Designing a minibinder against a Polaromonas lytic transglycosylase

The target is a catalytic lytic transglycosylase from an unclassified Polaromonas, or possibly one domain of it.

Target sequence: MATDLAQPFSTPSEQCIVPASTYHTVNPYVLRSILTVESGLKSSAIGKNRNGSVDIGIGQINSIHLKELSQFGIGPTHLQDACIGTYVAAWHLKKAIAERGNTWEGVASYHSRTPYFNKRYQALIVNEMIRSGAMQGQLLPVPPLNPLDLGASGSRGGLKAAAAGDSQGSSVIIFDTRQ

Starting binder sequence: MKKKIYIFIFYNKKGKLIKIIVARSESEGKKKVKDFKESVKNKKDIFVSQVIIDEESAEIFLKLLKFFQKLLK

A model of the two together, with the target as the first chain:
């Protein structure tokens, strides 16, 4: 029978992960993991930040990017469309990798360039890659969101040792697929 | 509304965008895709992504793609 193995990315909220990753030349499994960590793949998600900005949609795109997008008529409600949000997220990921390198640190700069939060985000993404089967390995410890809740000073070292390319991921996951 | 727009994005073997086709139904889209593939010499070297999006979002989505193209140099 002709039905393919389209089981990855098969839900309606995931429809545009492959097209967007192809368009922006980013790894679709990394993109999916980011969208899962950011919103649980929920296109209606809205997050509020302390500085008054908001994070919008499946990719939790910060509203500061709306100034640039608004010149093309793209507003906050459009970022809640799963496909529009996914394409903007892929674009944001591509910029993060281009600016910071095709590494887990570069990928995690999608979320933060602050070392503590960047390393925490690396662990979140790697764990989602493992859970989804895109990557093999044991789940990494994830430091608490508030650094003052650590209880142990060594979690930064653990995150760094566990998140950095242990799997020889140079050929696998943090590199763009499709070319 | 529940009306869907079907957008087909074509790439060559190098991954370069070569065509975007917009259709108001899956059957119209499949026909346009077939016609386009028959118009090119090496249809094996072309791949396509499909996006199905609500009608009210389709125009904005296409503008977004144009925005991304302006950023490429």

All structures and binding effects here are computed, not measured, and may be mistaken.

1. Q: In the starting binder, our first baseline, strand 3 residue Q50 grazes target Q15 and P19. On helix 2, I60 meets target G73, I74 and H78, and F67 meets target E68, L69, F72 and W91. What does Q50K/I60L/F67Y do?

A: Predicted binding is greatly reduced. K50 stays peripheral, L60 loses target I74, and Y67 hydrogen-bonds to target E68 but leaves W91. The lost nonpolar contacts may outweigh the new bond.

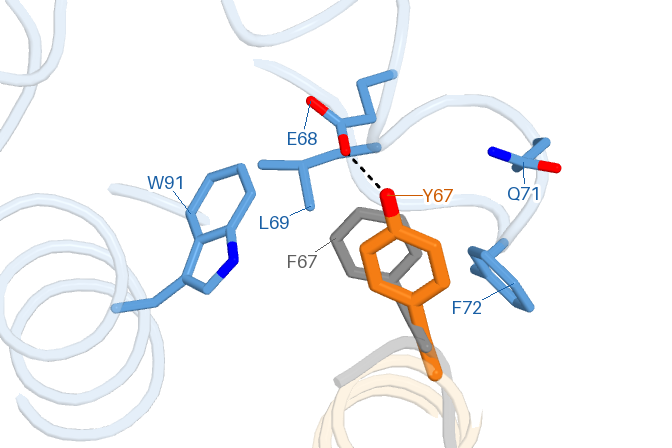
F67Y beside target E68, L69, F72 and W91, with the old side chain gray, the new one orange and target residues blue. Here and below, any dashes link polar atoms that lie close in one sampled model; some don't hold up in repeat predictions, and the text doesn't count them.

2. Q: Binder F68, on helix 2, sits among target Y23, H24, Y87, V88 and W91. How does F68W fare?

A: Predicted binding is improved, and this candidate becomes the baseline. W68 keeps the same partners, although binder L64 loses target V88. The larger ring probably fills this aromatic pocket more fully.

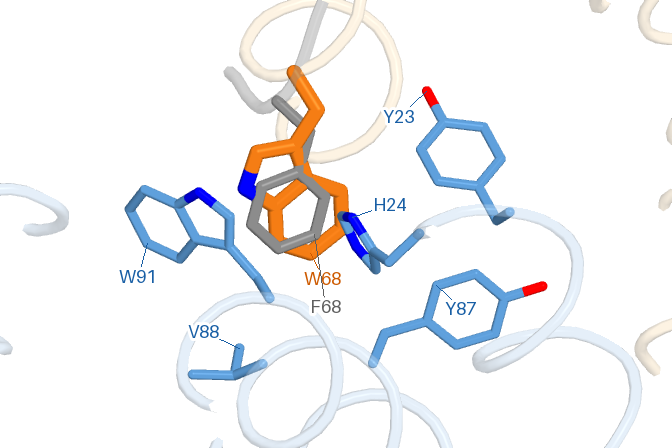
F68W among target Y23, H24, Y87, V88 and W91.

3. Q: Binder I60 now rests against target I74 and H78. What follows from I60P?

A: Predicted binding is essentially unchanged, so the baseline stays. P60 adds target G73, and binder K63 and L64 reach target F72, while binder L71 loses target W91. These changes may cancel out.

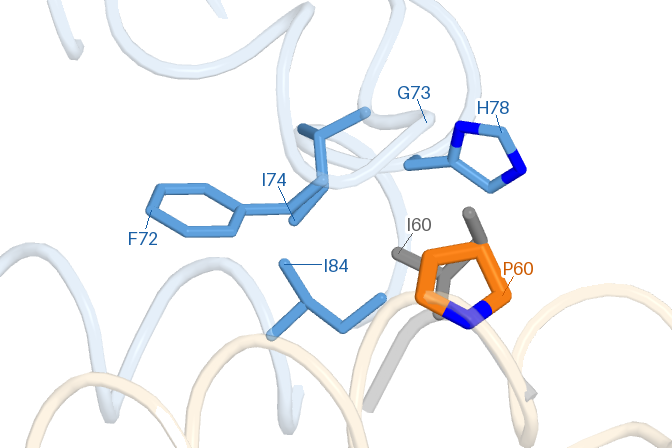
I60P near target G73, I74 and H78.

4. Q: Binder F67 touches target L69, F72 and W91, and binder W68 occupies the aromatic pocket. What about F67E/W68F?

A: This candidate's predicted binding is sharply reduced. The binder shifts, and although F68 keeps the pocket contacts, E67 retains only target F72. A charge on a nonpolar patch likely compounds the loss of tryptophan.

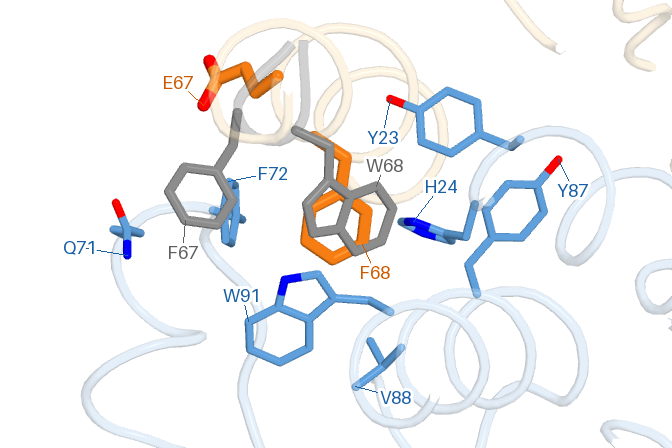
F67E/W68F with target Y23, F72, Y87 and W91.

5. Q: Binder I60 contacts target I74 and H78, while F67 covers target L69, F72 and W91. How does I60H/F67L compare?

A: Predicted binding is much reduced. In a shifted pose, H60 hydrogen-bonds to target H78 and the G73 backbone but loses I74, and L67 touches only target F72. Again, new polar bonds seem not to repay lost packing.

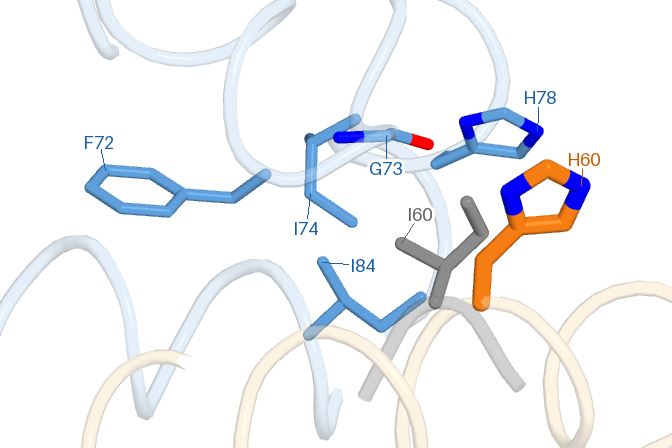
I60H beside target G73, I74 and H78.

6. Q: Binder F61, on helix 2, lies against target I84 and Y87. What is the effect of F61Y?

A: Predicted binding is severely reduced, and the binder cannot be placed reliably. No contacts are available to explain this, but the added hydroxyl may lack room or a polar partner.

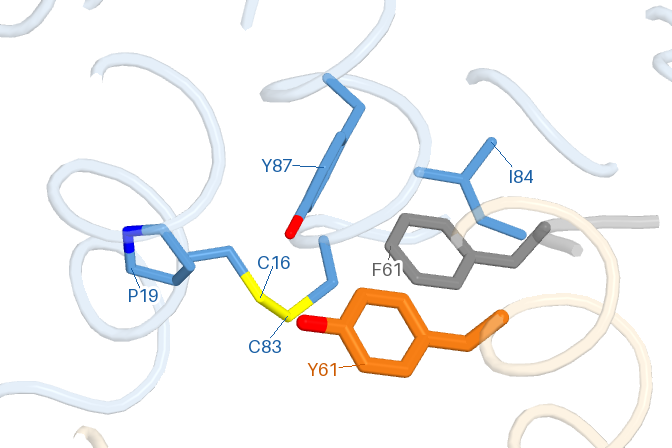
F61Y with target C83, I84 and Y87.

7. Q: On binder helix 2, L64 touches target I74, while L65 meets target Y23 and Y87 and makes a backbone hydrogen bond to Y23. What does L64F/L65F do?

A: The pair leaves predicted binding greatly reduced, with no dependable bound arrangement. One or both rings may be too bulky for the space the leucines fill.

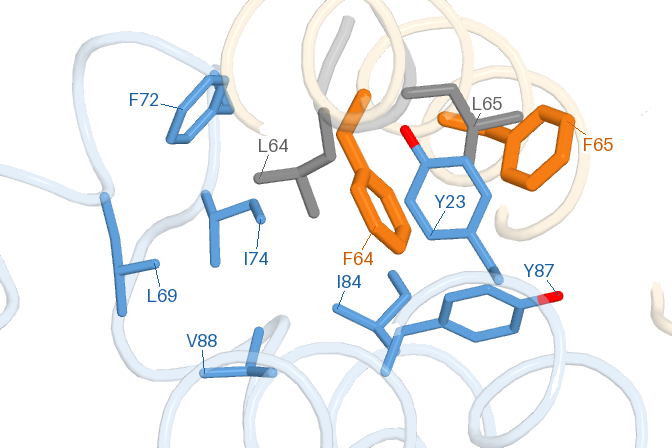
L64F/L65F with target Y23, I74 and Y87.

8. Q: Binder S57, on helix 2, skims target D81 and I84; L64 meets target I74, and L65 target Y23 and Y87. How does S57A/L64Q/L65D fare?

A: Predicted binding is drastically reduced, and the binder's placement is uncertain. Burying polar or charged groups in place of leucines is a plausible cause, though no mutation is isolated.

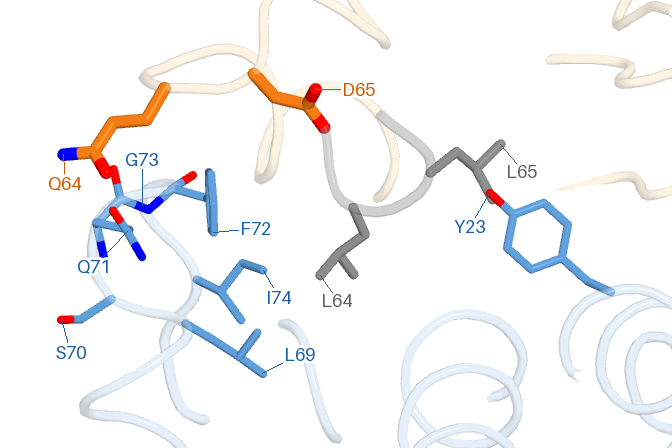
L64Q/L65D laid onto the baseline's pose, near target Y23, F72 and I74.

9. Q: Binder Y11, on strand 1, contacts target T22 and Y23, and I53, on strand 3, contacts target D81 and I84. What happens with Y11W/I53L?

A: Predicted binding is strongly reduced. W11 keeps only target T22, L53 merely brushes target D81 and C83, and binder I52 loses its backbone hydrogen bond to target Q15. Strand 3 appears to loosen.

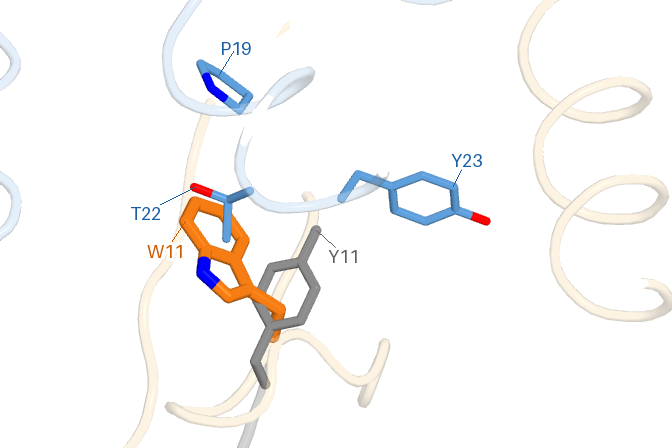
Y11W near target P19, T22 and Y23.

10. Q: Binder loop residue G15 grazes target R178, and F47, on strand 3, has no consistent partner in this baseline. What does G15Y/F47I bring?

A: Predicted binding is improved, and both mutations join the baseline. Y15 reaches target T22, I47 remains unengaged, and binder L17 eases away from target Y23. The new tyrosine contact may explain the gain, but neither mutation is tested alone.

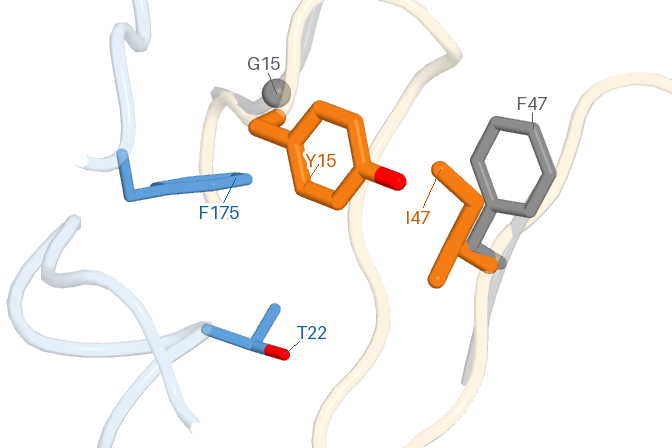
G15Y/F47I with target T22 and F175.

11. Q: Binder loop residue K14 has no lasting contact, I52 on strand 3 bonds through its backbone to target Q15, and S57 skims target D81 and I84. What about K14H/I52E/S57Y?

A: With predicted binding about unchanged, the baseline stands. H14 grazes target Q179, E52 keeps the backbone bond, and Y57 lies against target H78, D81 and I84. Binder I53 and F61 lose target D81 and I84 respectively, perhaps offsetting this.

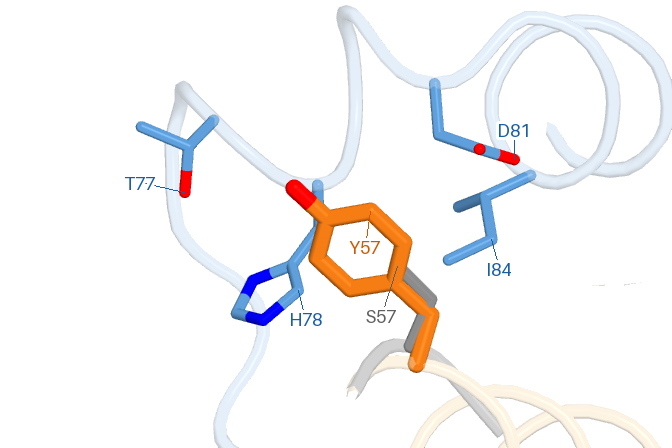
S57Y beside target H78, D81 and I84.

12. Q: Binder I60 still touches target I74 and H78. How does I60V compare?

A: Predicted binding is nearly unchanged, and the mutation is not kept. V60 holds both contacts, suggesting that isoleucine's extra carbon adds little.

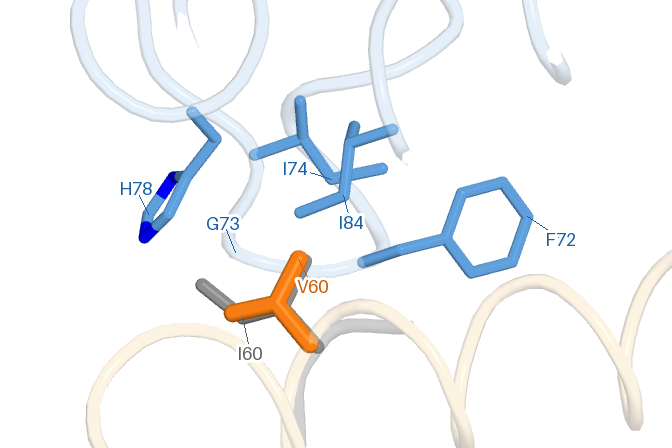
I60V near target I74 and H78.

13. Q: Binder I52 makes its backbone bond to target Q15, and I53 meets target D81 and I84. What follows from I52F/I53N?

A: Predicted binding is heavily reduced. The binder repositions, with F52 trading the bond for contact with target C83 and I84, and N53 disengaging. Losing a nonpolar anchor at position 53 may let the strand slip.

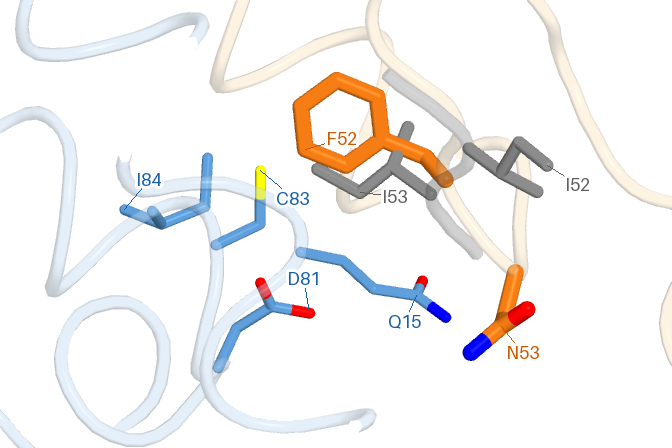
I52F/I53N with target Q15, D81, C83 and I84.

14. Q: Binder loop residue L17 lightly touches target Y23. What does L17E do?

A: Predicted binding is reduced. E17 finds no stable partner, and although binder I18 gains target Y23, binder Y11 loses it and Y15 loses target T22. The charge may unsettle the loop and its neighbours.

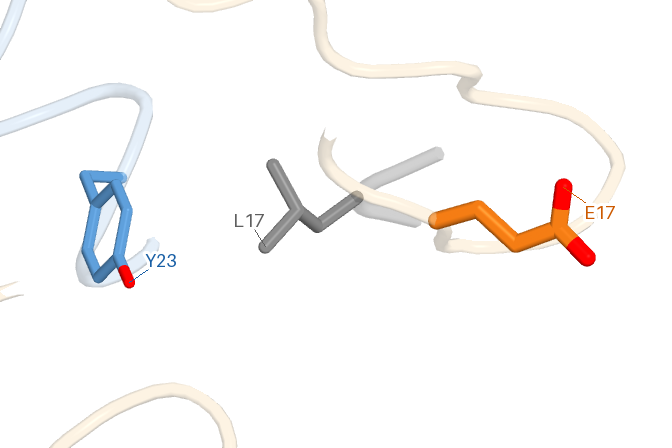
L17E near target Y23.

15. Q: Binder Y11 contacts target T22 and Y23 and hydrogen-bonds to the latter's backbone; L72, on helix 2, brushes target Y23. How does Y11K/L72F fare?

A: This candidate shows reduced predicted binding. K11 keeps both interactions with target Y23 but loses T22, while binder F72 meets target Y23 and H24. Losing T22 may matter, though the contacts give no clear explanation.

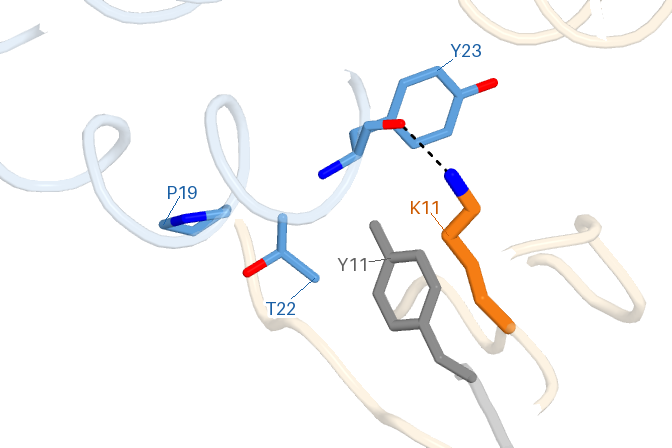
Y11K beside target P19, T22 and Y23.

16. Q: Binder L65 rests on target Y23 and Y87, with a backbone bond to Y23. What is the effect of L65P?

A: Predicted binding is greatly reduced, and no trustworthy pose emerges. Proline lacks the backbone NH needed in mid-helix, so it probably distorts helix 2. Position 60, nearer the helix's start, may be more forgiving.

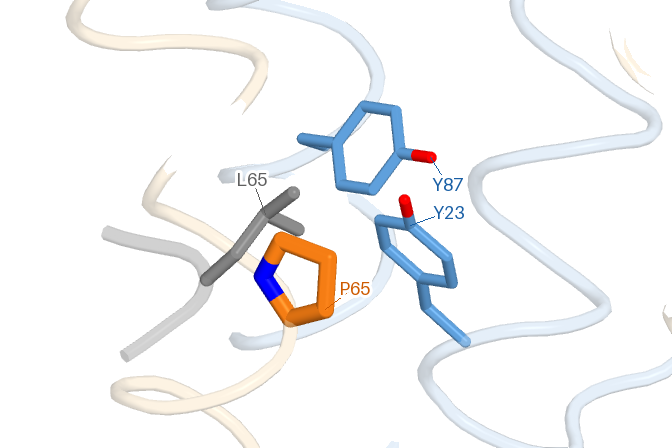
L65P with target Y23 and Y87.

17. Q: Binder Y11 engages target T22 and Y23, I52 bonds to target Q15, and I60 touches target I74 and H78. What happens with Y11Q/I52V/I60P?

A: Predicted binding is improved, making this the baseline. Q11 keeps both partners and hydrogen-bonds to the target T22 backbone, V52 retains its bond, and P60 adds target G73. Binder Y15 and L64 gain target T25 and F72 respectively. Since I60P alone is about neutral on an earlier baseline, the other mutations or the combination probably account for the gain.

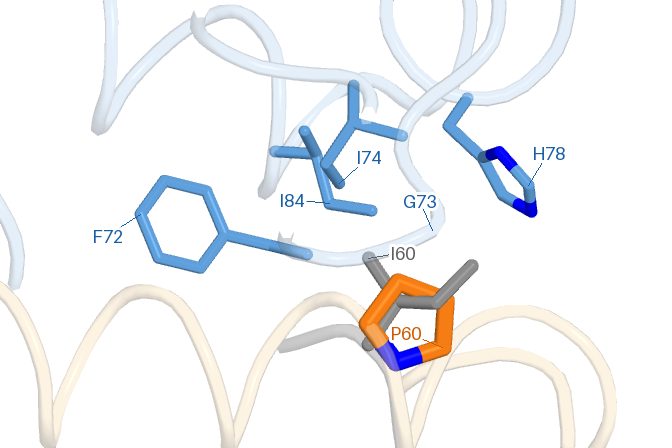
I60P with target F72, G73, I74 and H78.

18. Q: Binder Y15 contacts target T22 and T25, V51 on strand 3 meets target C16, C83 and Y87, and F67 meets target F72 and W91. What does Y15H/V51I/F67K do?

A: Predicted binding is reduced. H15 hydrogen-bonds to target T25 and the T22 backbone, and I51 adds target P19, but K67 loses target W91. That loss may dominate, as every candidate replacing F67 shares it and fares worse.

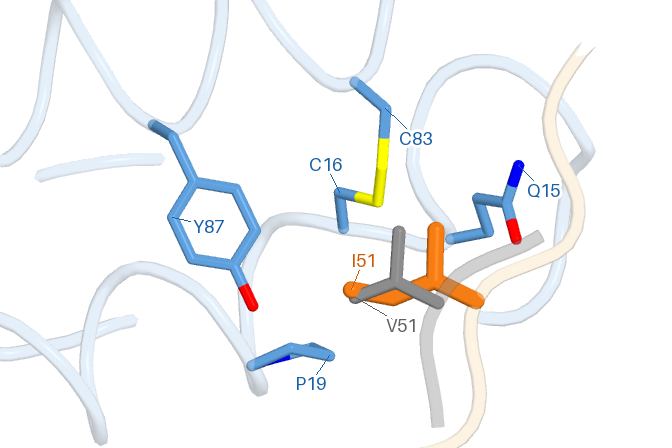
V51I among target C16, P19, C83 and Y87.

The best design is candidate 17, carrying Y11Q/G15Y/F47I/I52V/I60P/F68W. Its predicted binding is greatly improved over the start, and its interface is modelled with confidence.

Final binder sequence: MKKKIYIFIFQNKKYKLIKIIVARSESEGKKKVKDFKESVKNKKDIIVSQVVIDEESAEPFLKLLKFWQKLLK

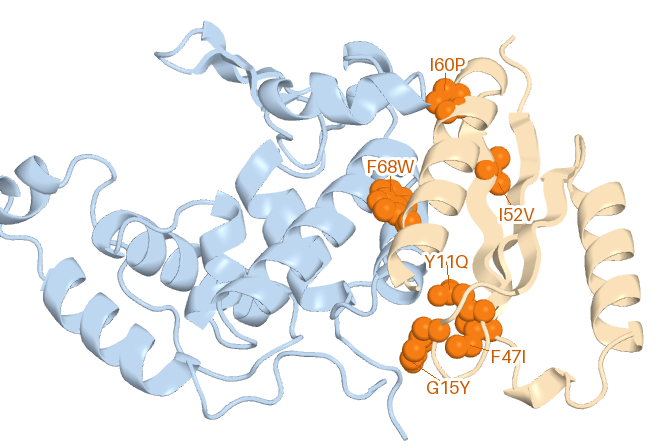
The final complex, with the target pale blue, the binder pale orange and side chains that differ from the start as orange spheres.

The predictions favor a largely nonpolar face on binder helix 2: tryptophan at 68 in the target's aromatic pocket, phenylalanine at 61 against target I84 and Y87, leucines at 64 and 65, and probably phenylalanine at 67 bridging target F72 and W91. Position 60 accepts isoleucine, valine or proline. On binder strand 3, they favor keeping V51 and I53 against the target's C83 and I84 patch, plus the backbone bond from position 52 to target Q15, which several side chains support. Binder Q11 and Y15 suit the more polar edge around target T22, though each arrives with other mutations. They disfavor tyrosine at 61, proline at 65 and glutamate at 17. Combined mutations also argue against bulky or polar replacements at 64 and 65, and against trading nonpolar packing for hydrogen bonds.